Client: The target is the bacterial ribonuclease P protein component, and the binder is a nanobody. Both sequences are below, numbered sequentially along each chain.

Target sequence: MRADVAAFCLKVWSATTPATPGRDRRLPRARILRRRPEFLAIRLKGGTQSGTQLKLNWRKQPRQDRRMAIVVPKACGNAVVRNRIKRWVREGWRNLQSDLVVGSDSVWIARPSAGKAGSEILRKEMIRLYQRAGLWLGGS

Starting design: QVQLVESGGGLVRTGGSLRLSCAASGSTSNINSFKWYRQAPGLQREWIATIWSGFPPVYASSVEGRFTGSRENEETVYLYLNNLEPEDTAVYYCEVLLIGSDDQYWGQGTQVTVSS

Structure prediction before any mutation:
């Protein structure tokens, strides 16, 4: 059984955090999905886009922000590998978030191949899946 | 299964206007959104608009301000093409995305030709 989304990893940046090494001020306002009913609503009432390394569940909401979550199932590898995938996806998302349609909720789900893909491949796939979903406002 | 029919294309002079429509039929109760694309000869297909129920449409920068999308009902959307230029000559396609599925449904397209 591989479609395991029970292990959600959410990250919240403090809005008042001073500029320090290792923190990106552009990301402290990243909206992190936190409630399990929100995850379920996205899966059941939203759209889905699938790639080789990642799967995207998304939903438009009447909001003015952009929110995300990253789920890395145990089949993707050990804790070191899974944490690396989380970092790659989170960092990629941080750098592309301004190009997304506002009021978008995204649940990113890593597939087993993600651990060997590298950050650049994952970033390009996130853009491609957002383009497929009609949520990408950046250059085509 | 969803079937899409685009219509409203034609020949128009530079500066002219057209209204394209996309009508979905079949199992349409789970439509999430409609998307418009176009493909000029020898080029890759270009996304141009996304139309959701209950939210403002969004547009590619190449058409923003000139094209307007609207949703007539759950199964039909329009794309108003204004101030057309020869570079807008293309086959225009509609795509439907369903709730909870990554299946894609496309129509056969409608030709838009803009003459000088």
């Amino acid at each position: 059984m591989r479609a395991d989304v029970a292990a959600f990893c959410l990250k919240v940046w403090s809005a008042t955090t001073p500029a320090t090494p290792g923190r990106d001020r552009r990301l402290p306002r990243a909206r992190i999905l936190r409630r399990r009913p929100e995850f379920l609503a996205i899966r059941l009432k939203g759209g889905t886009q699938s790639g080789t390394q990642l799967k995207l569940n998304w939903r438009k909401q009447p909001r003015q922000d952009r929110r995300m979550a990253i789920v890395v199932p145990k089949a993707c590898g050990n804790a070191v590998v899974r944490n690396r995938i989380k970092r790659w996806v989170r960092e990629g998302w941080r750098n592309l978030q301004s190009d997304l349609v506002v009021g978008s909720d995204s649940v990113w789900i890593a597939r087993p191949s993600a651990g060997k893909a590298g950050s650049e491949i994952l970033r390009k796939e996130m853009i491609r899946l957002y383009q497929r979903a009609g949520l990408w406002l950046g250059g085509s | 299964q969803v079937q899409l029919v685009e219509s409203g294309g034609g020949l128009v002079r530079t500066g002219g206007s057209l209204r394209l429509s996309c009508a979905a039929s079949g199992s349409t109760s789970n439509i999430n959104s409609f998307k418009w694309y176009r493909q000029a000869p020898g080029l890759q297909r270009e996304w141009i608009a996304t139309i959701w129920s209950g939210f403002p449409p969004v547009y590619a920068s190449s058409v923003e301000g000139r094209f307007t999308g609207s949703r007539e009902n759950e199964e039909t959307v329009y794309l108003y093409l204004n101030n057309l230029e020869p570079e807008d000559t293309a086959v225009y396609y509609c795509e439907v995305l369903l709730i909870g599925s990554d299946d894609q449904y496309w129509g056969q397209g409608t030709q838009v030709t803009v003459s000088s």

Structures and outcomes here are all computed: a model's predictions, not an assay, decide whether a change counts as better or worse.

True or false: the Q104L variant, changed in CDR3, is predicted to outperform the working design in binding the target.

Consultant: False; it is predicted to underperform. In the working design, which at this point is the starting design, the binder's Q104 hydrogen-bonds to the target's R132. Leucine's side chain is nonpolar and can't make that bond, which probably contributes to the loss. The model doesn't place L104 with confidence, so any replacement contact is unknown. Q104 stays.

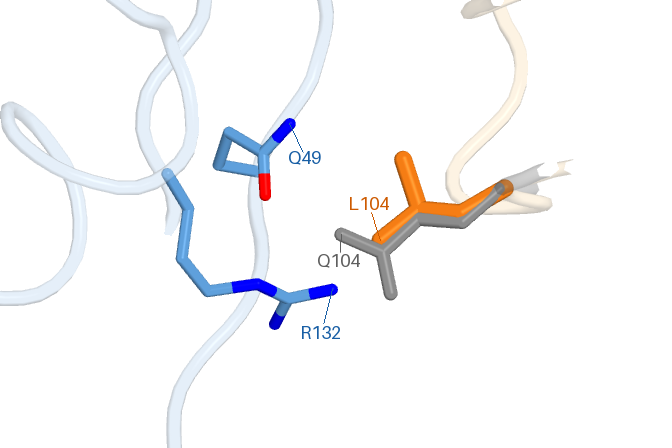
Q104L in close-up, with the old side chain in gray, the new one in orange, and the target's Q49 and R132 in blue. Throughout, dashed lines are the polar contacts of just the one model drawn; the description keeps to bonds found in a majority of the models.

Client: Staying in CDR3, tell me whether L97F is predicted to leave the binder binding the target better or worse than the working design.

Consultant: Worse, by prediction. L97 packs against the target's A133, a small nonpolar residue. Phenylalanine is also nonpolar but bulkier, so one inference is that the added size fits poorly here. The predicted position of F97 is too uncertain to show what it would touch. The working design keeps L97.

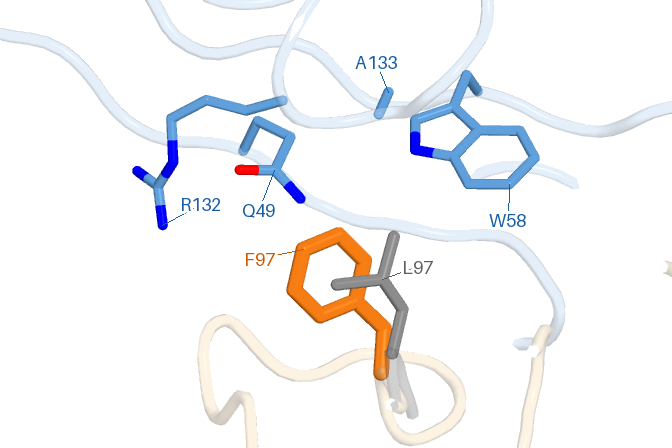
L97F in close-up, with the target's Q49, W58, R132 and A133.

Client: At the same position, would the binder be expected to bind better or worse after L97N?

Consultant: Worse, apparently, according to the prediction. Here the likely problem is polarity: asparagine gives up the greasy surface that L97 offers A133. Its placement is uncertain too, so the lost packing is an inference from chemistry rather than something seen in a reliable model. Leucine is kept again.

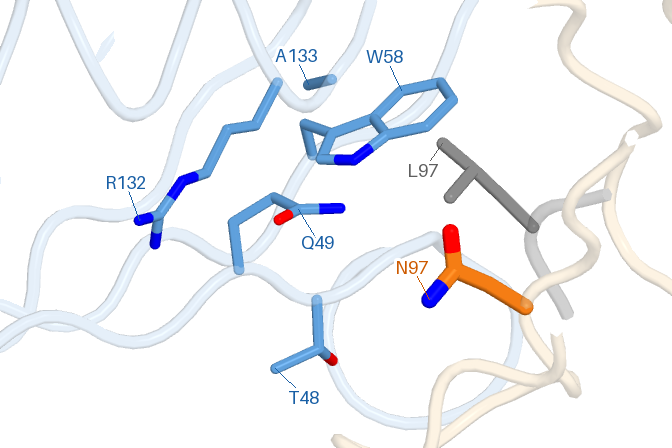
L97N in close-up, with the target's T48, Q49, W58, R132 and A133.

Client: Moving to CDR2, is the F55V variant predicted to strengthen or weaken binding to the target?

Consultant: Predicted to weaken it. F55 lies across three target residues in a row, K60, Q61 and P62. Valine is still nonpolar, but it is smaller and has no aromatic ring, so it probably covers that stretch less well. The model gives no dependable position for V55, which leaves its actual contacts open. F55 remains in the working design.

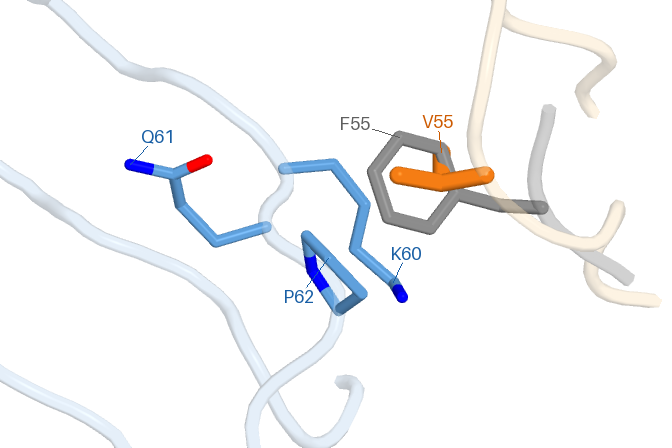
F55V in close-up, with the target's K60, Q61 and P62.

Client: Quick question on CDR3: does L98S make the binder bind the target better, as predicted?

Consultant: No, it is predicted to bind worse. The contacts don't explain why. L98 only grazes the target's G46, so there is little direct contact to lose, and S98 isn't placed confidently. Serine is smaller and polar, and L98 may matter for something other than touching the target, but that is a guess. L98 stays.

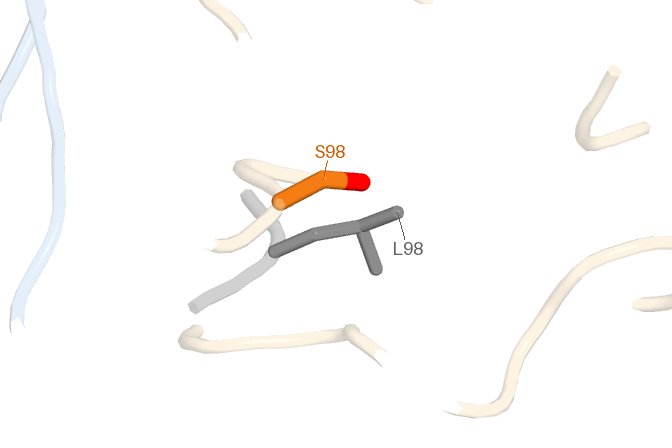
L98S in close-up, where no target residue is close enough to be drawn.

Client: Is L98A, at that same position, likely to be harmful to binding?

Consultant: Yes, likely harmful, going by the prediction. Alanine is nonpolar, so added polarity can't be the whole story at this position. What serine and alanine share is that both are much smaller than leucine, which hints that the lost bulk matters. With so slight a contact to G46 and an uncertain model of A98, the reason stays unsettled. The working design is still the starting one.

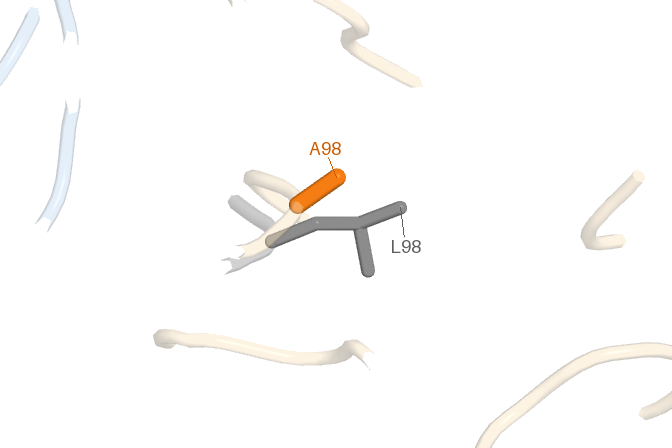
L98A in close-up, again with no target residue close enough to be drawn.

Client: True or false: the D102N variant, also in CDR3, is predicted to outperform the working design.

Consultant: False; the prediction has it underperforming. D102 hydrogen-bonds to the target's S50. Asparagine is nearly the same size and can still form hydrogen bonds, but it has no negative charge. Losing that charge is the most obvious candidate for the drop, though N102 has no reliable modelled position to test the idea. D102 is retained.

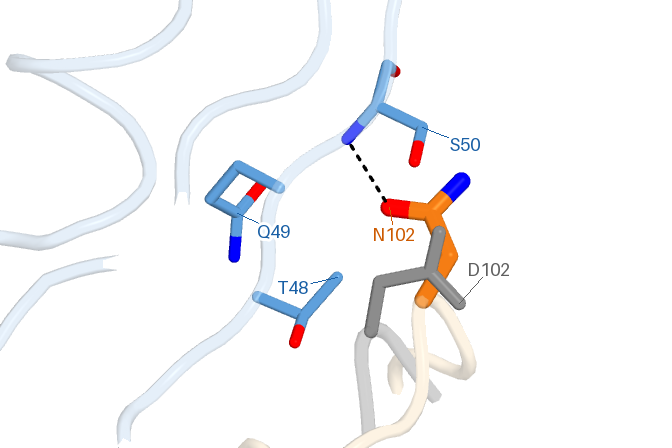
D102N in close-up, with the target's T48, Q49 and S50.

Client: Tell me whether V58A, in CDR2, is predicted to leave the binder binding better or worse than the working design.

Consultant: Better, by prediction. V58 packs on the target's V101, while the smaller A58 makes only light contact with V101 and L137. Elsewhere, the binder's K35 now packs on the target's G134, but the backbone hydrogen bond between the binder's G100 and the target's G46 is no longer seen. That is a mixed exchange, and it doesn't clearly explain the gain. A smaller side chain may simply suit this spot. V58A is carried forward, so the working design now has A58.

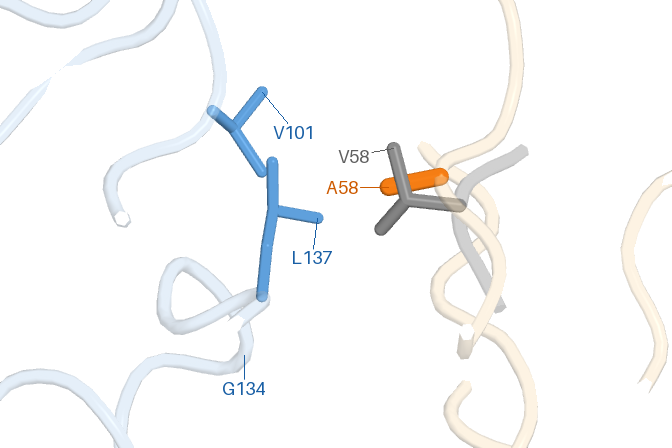
V58A in close-up, with the target's V101, G134 and L137.

Client: With A58 in place, would the binder be expected to bind better or worse after D102E?

Consultant: Far worse, according to the prediction. In the current model, D102 hydrogen-bonds to the backbone of the target's S50 and forms a salt bridge with its R132. Glutamate keeps the negative charge but is longer, so charge alone doesn't appear to be enough; the shorter acid probably fits better. E102 isn't confidently placed, so whether either contact survives is unknown. D102 stays.

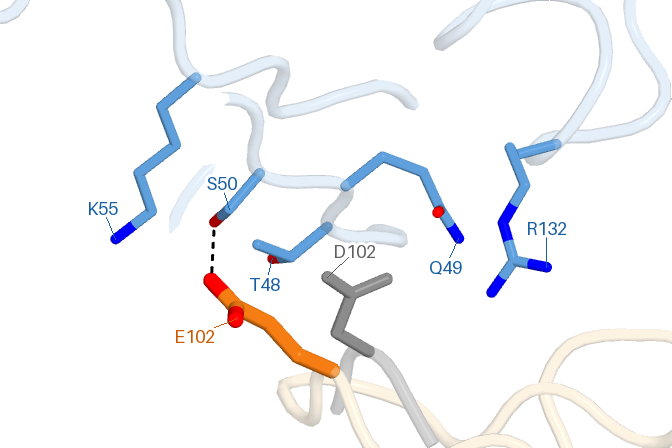
D102E in close-up, with the target's T48, Q49, S50, K55 and R132.

Client: Back in CDR2, is the F55W variant predicted to strengthen or weaken binding?

Consultant: Predicted to weaken it, by a wide margin. F55 still packs on the target's K60, Q61 and P62. Tryptophan is aromatic as well, but larger, so excess bulk is a reasonable suspect. No trustworthy arrangement emerges for W55, so a clash can't be confirmed. The working design keeps F55.

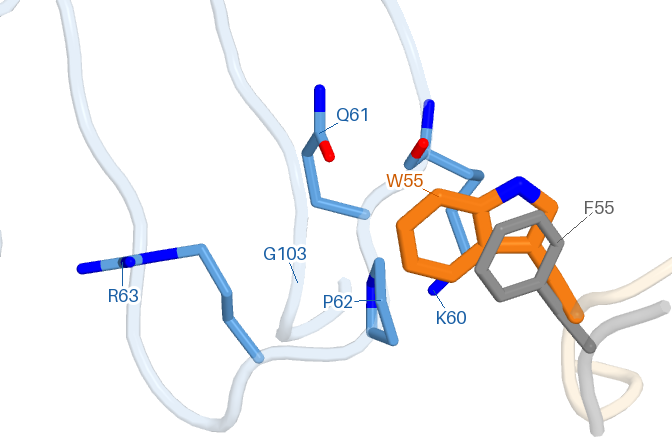
F55W in close-up, laid onto the earlier design's pose, with the target's K60, Q61, P62, R63 and G103.

Client: Quick question: does F55Y make the binder bind the target better, as predicted?

Consultant: No, it is predicted to bind far worse. Tyrosine is phenylalanine plus a hydroxyl group, so the aromatic ring is kept while a polar group is added. That addition may be poorly accommodated beside K60, Q61 and P62, but the model is too unsure of Y55 to show how. F55 is kept once more.

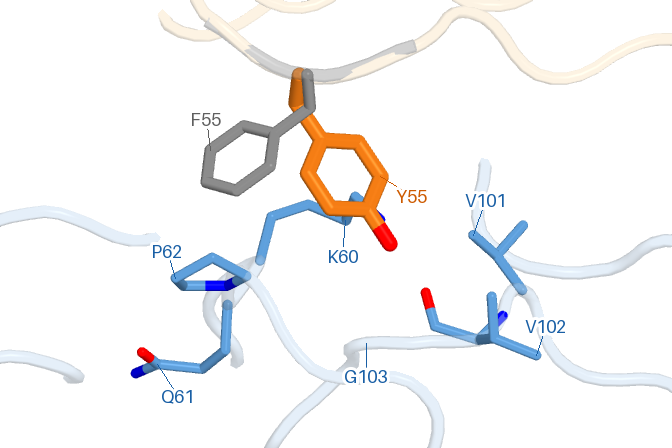
F55Y in close-up, laid onto the earlier design's pose, with the target's K60, Q61, P62, V101, V102 and G103.

Client: Is W52F, also in CDR2, likely to be harmful to binding?

Consultant: No, likely beneficial, and the predicted gain is large. W52 packs on the target's W58, K60, V101 and L135, and F52 packs on the same four. The smaller aromatic ring thus keeps every listed contact and may fit the site more comfortably. The backbone hydrogen bond between the binder's G100 and the target's G46 also reappears. W52F is carried forward, so the working design now has F52 and A58.

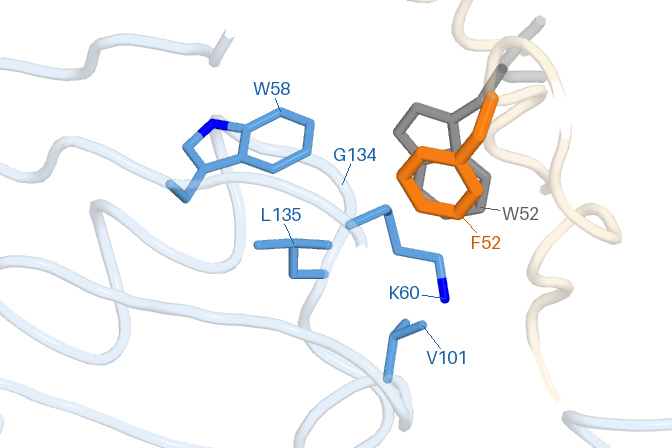
W52F in close-up, with the target's W58, K60, V101, G134 and L135.

Client: True or false: the F52N variant is predicted to outperform this new working design.

Consultant: False; it is predicted to underperform badly. F52 sits against W58, K60, V101 and L135, a largely nonpolar group. Asparagine is smaller, polar and not aromatic, so it is probably a poor substitute there. Its modelled position is not dependable, so which contacts remain can't be said. F52 stays.

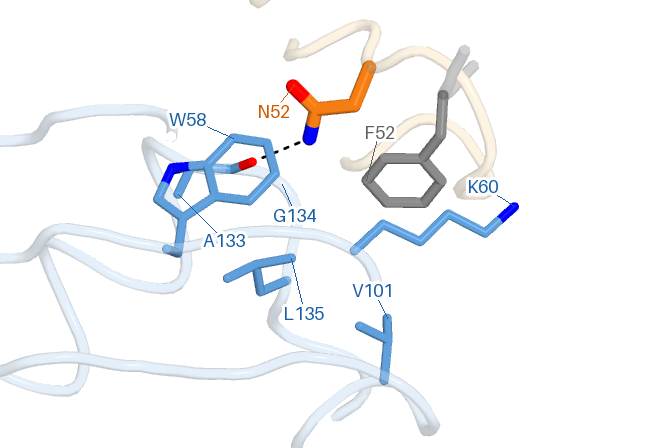
F52N in close-up, with the target's W58, K60, V101, A133, G134 and L135.

Client: In CDR1, tell me whether N32I is predicted to leave the binder binding better or worse than the working design.

Consultant: Better, by prediction. N32 packs on the target's W58; I32 keeps that contact and adds packing on G46. Isoleucine is nonpolar, so it is likely a better match than asparagine for the large aromatic face of W58. N32I is carried forward, and the working design now has I32, F52 and A58.

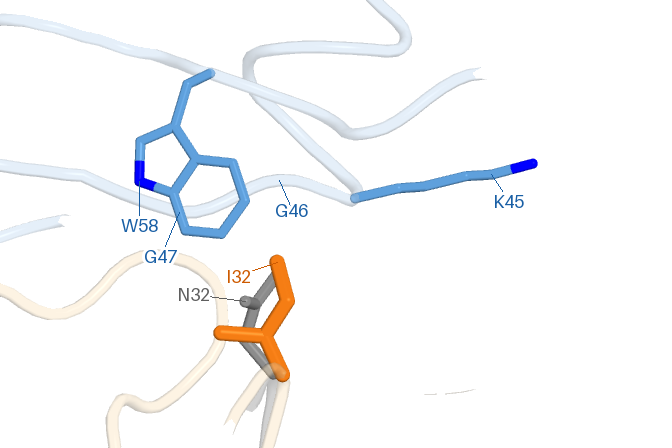
N32I in close-up, with the target's K45, G46, G47 and W58.

Client: F55V was tried on the starting design. On this one, would the binder be expected to bind better or worse after it?

Consultant: Far worse, according to the prediction. This time the contacts can be read: V55 still packs on the target's K60, Q61 and P62, and the binder's A58 now packs on V101. The list of contacts therefore doesn't account for the drop. Valine's smaller, non-aromatic side chain may pack less fully against the same residues, but that remains an inference. F55 stays.

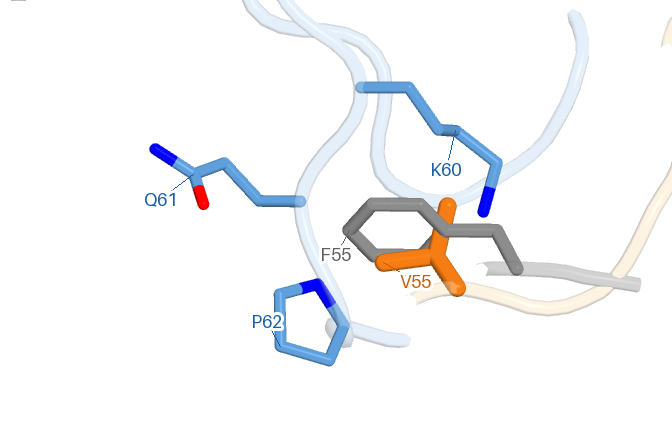
F55V in close-up on the later design, with the target's K60, Q61 and P62.

Client: So which design comes out on top?

Consultant: The one with N32I, W52F and V58A together. It is predicted to bind far better than the starting design, and its modelled interface is confident.

Final design: QVQLVESGGGLVRTGGSLRLSCAASGSTSNIISFKWYRQAPGLQREWIATIFSGFPPAYASSVEGRFTGSRENEETVYLYLNNLEPEDTAVYYCEVLLIGSDDQYWGQGTQVTVSS

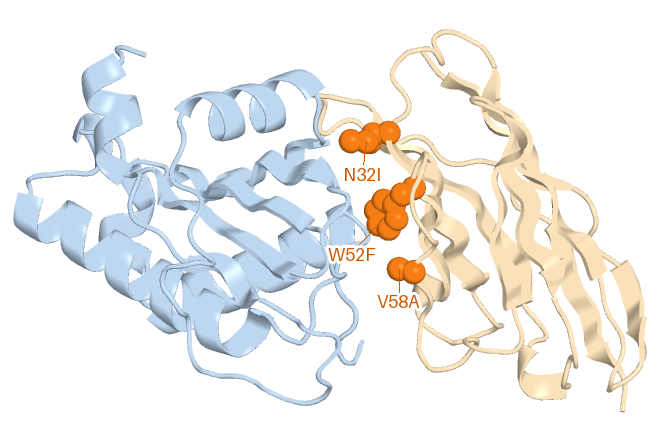
The whole final complex, with the target in pale blue, the binder in pale orange, and the side chains that differ from the start as orange spheres.

Client: What does this target want from a binder?

Consultant: The predictions favor a nonpolar, well-sized surface in CDR2, backed by a precisely placed acid in CDR3. Position 52 wants a compact aromatic: phenylalanine is favored over tryptophan, and asparagine does badly against W58, K60, V101 and L135. Position 55 wants phenylalanine specifically. Valine, tryptophan and tyrosine are all predicted to be worse beside K60, Q61 and P62, so keeping the contacts, or the ring, is not enough. At 58, alanine is favored over valine, though the contacts don't show clearly why.

In CDR1, a nonpolar residue at 32 is favored over asparagine against W58 and G46, on the evidence of one change.

In CDR3, position 102 wants aspartate, which reaches S50 and R132; avoid both removing its charge and lengthening it. Position 97 wants leucine against A133, as neither a bulkier ring nor a polar side chain does well. Leucine is also favored at 98, for reasons the contacts leave open. At 104, glutamine is favored over leucine, but that was tried only on the starting design, and its hydrogen bond to R132 is not among the final design's contacts.

K35, T50, I99 and G100 also make contacts in the final model. None of them was varied, so how much they matter is untested even by prediction.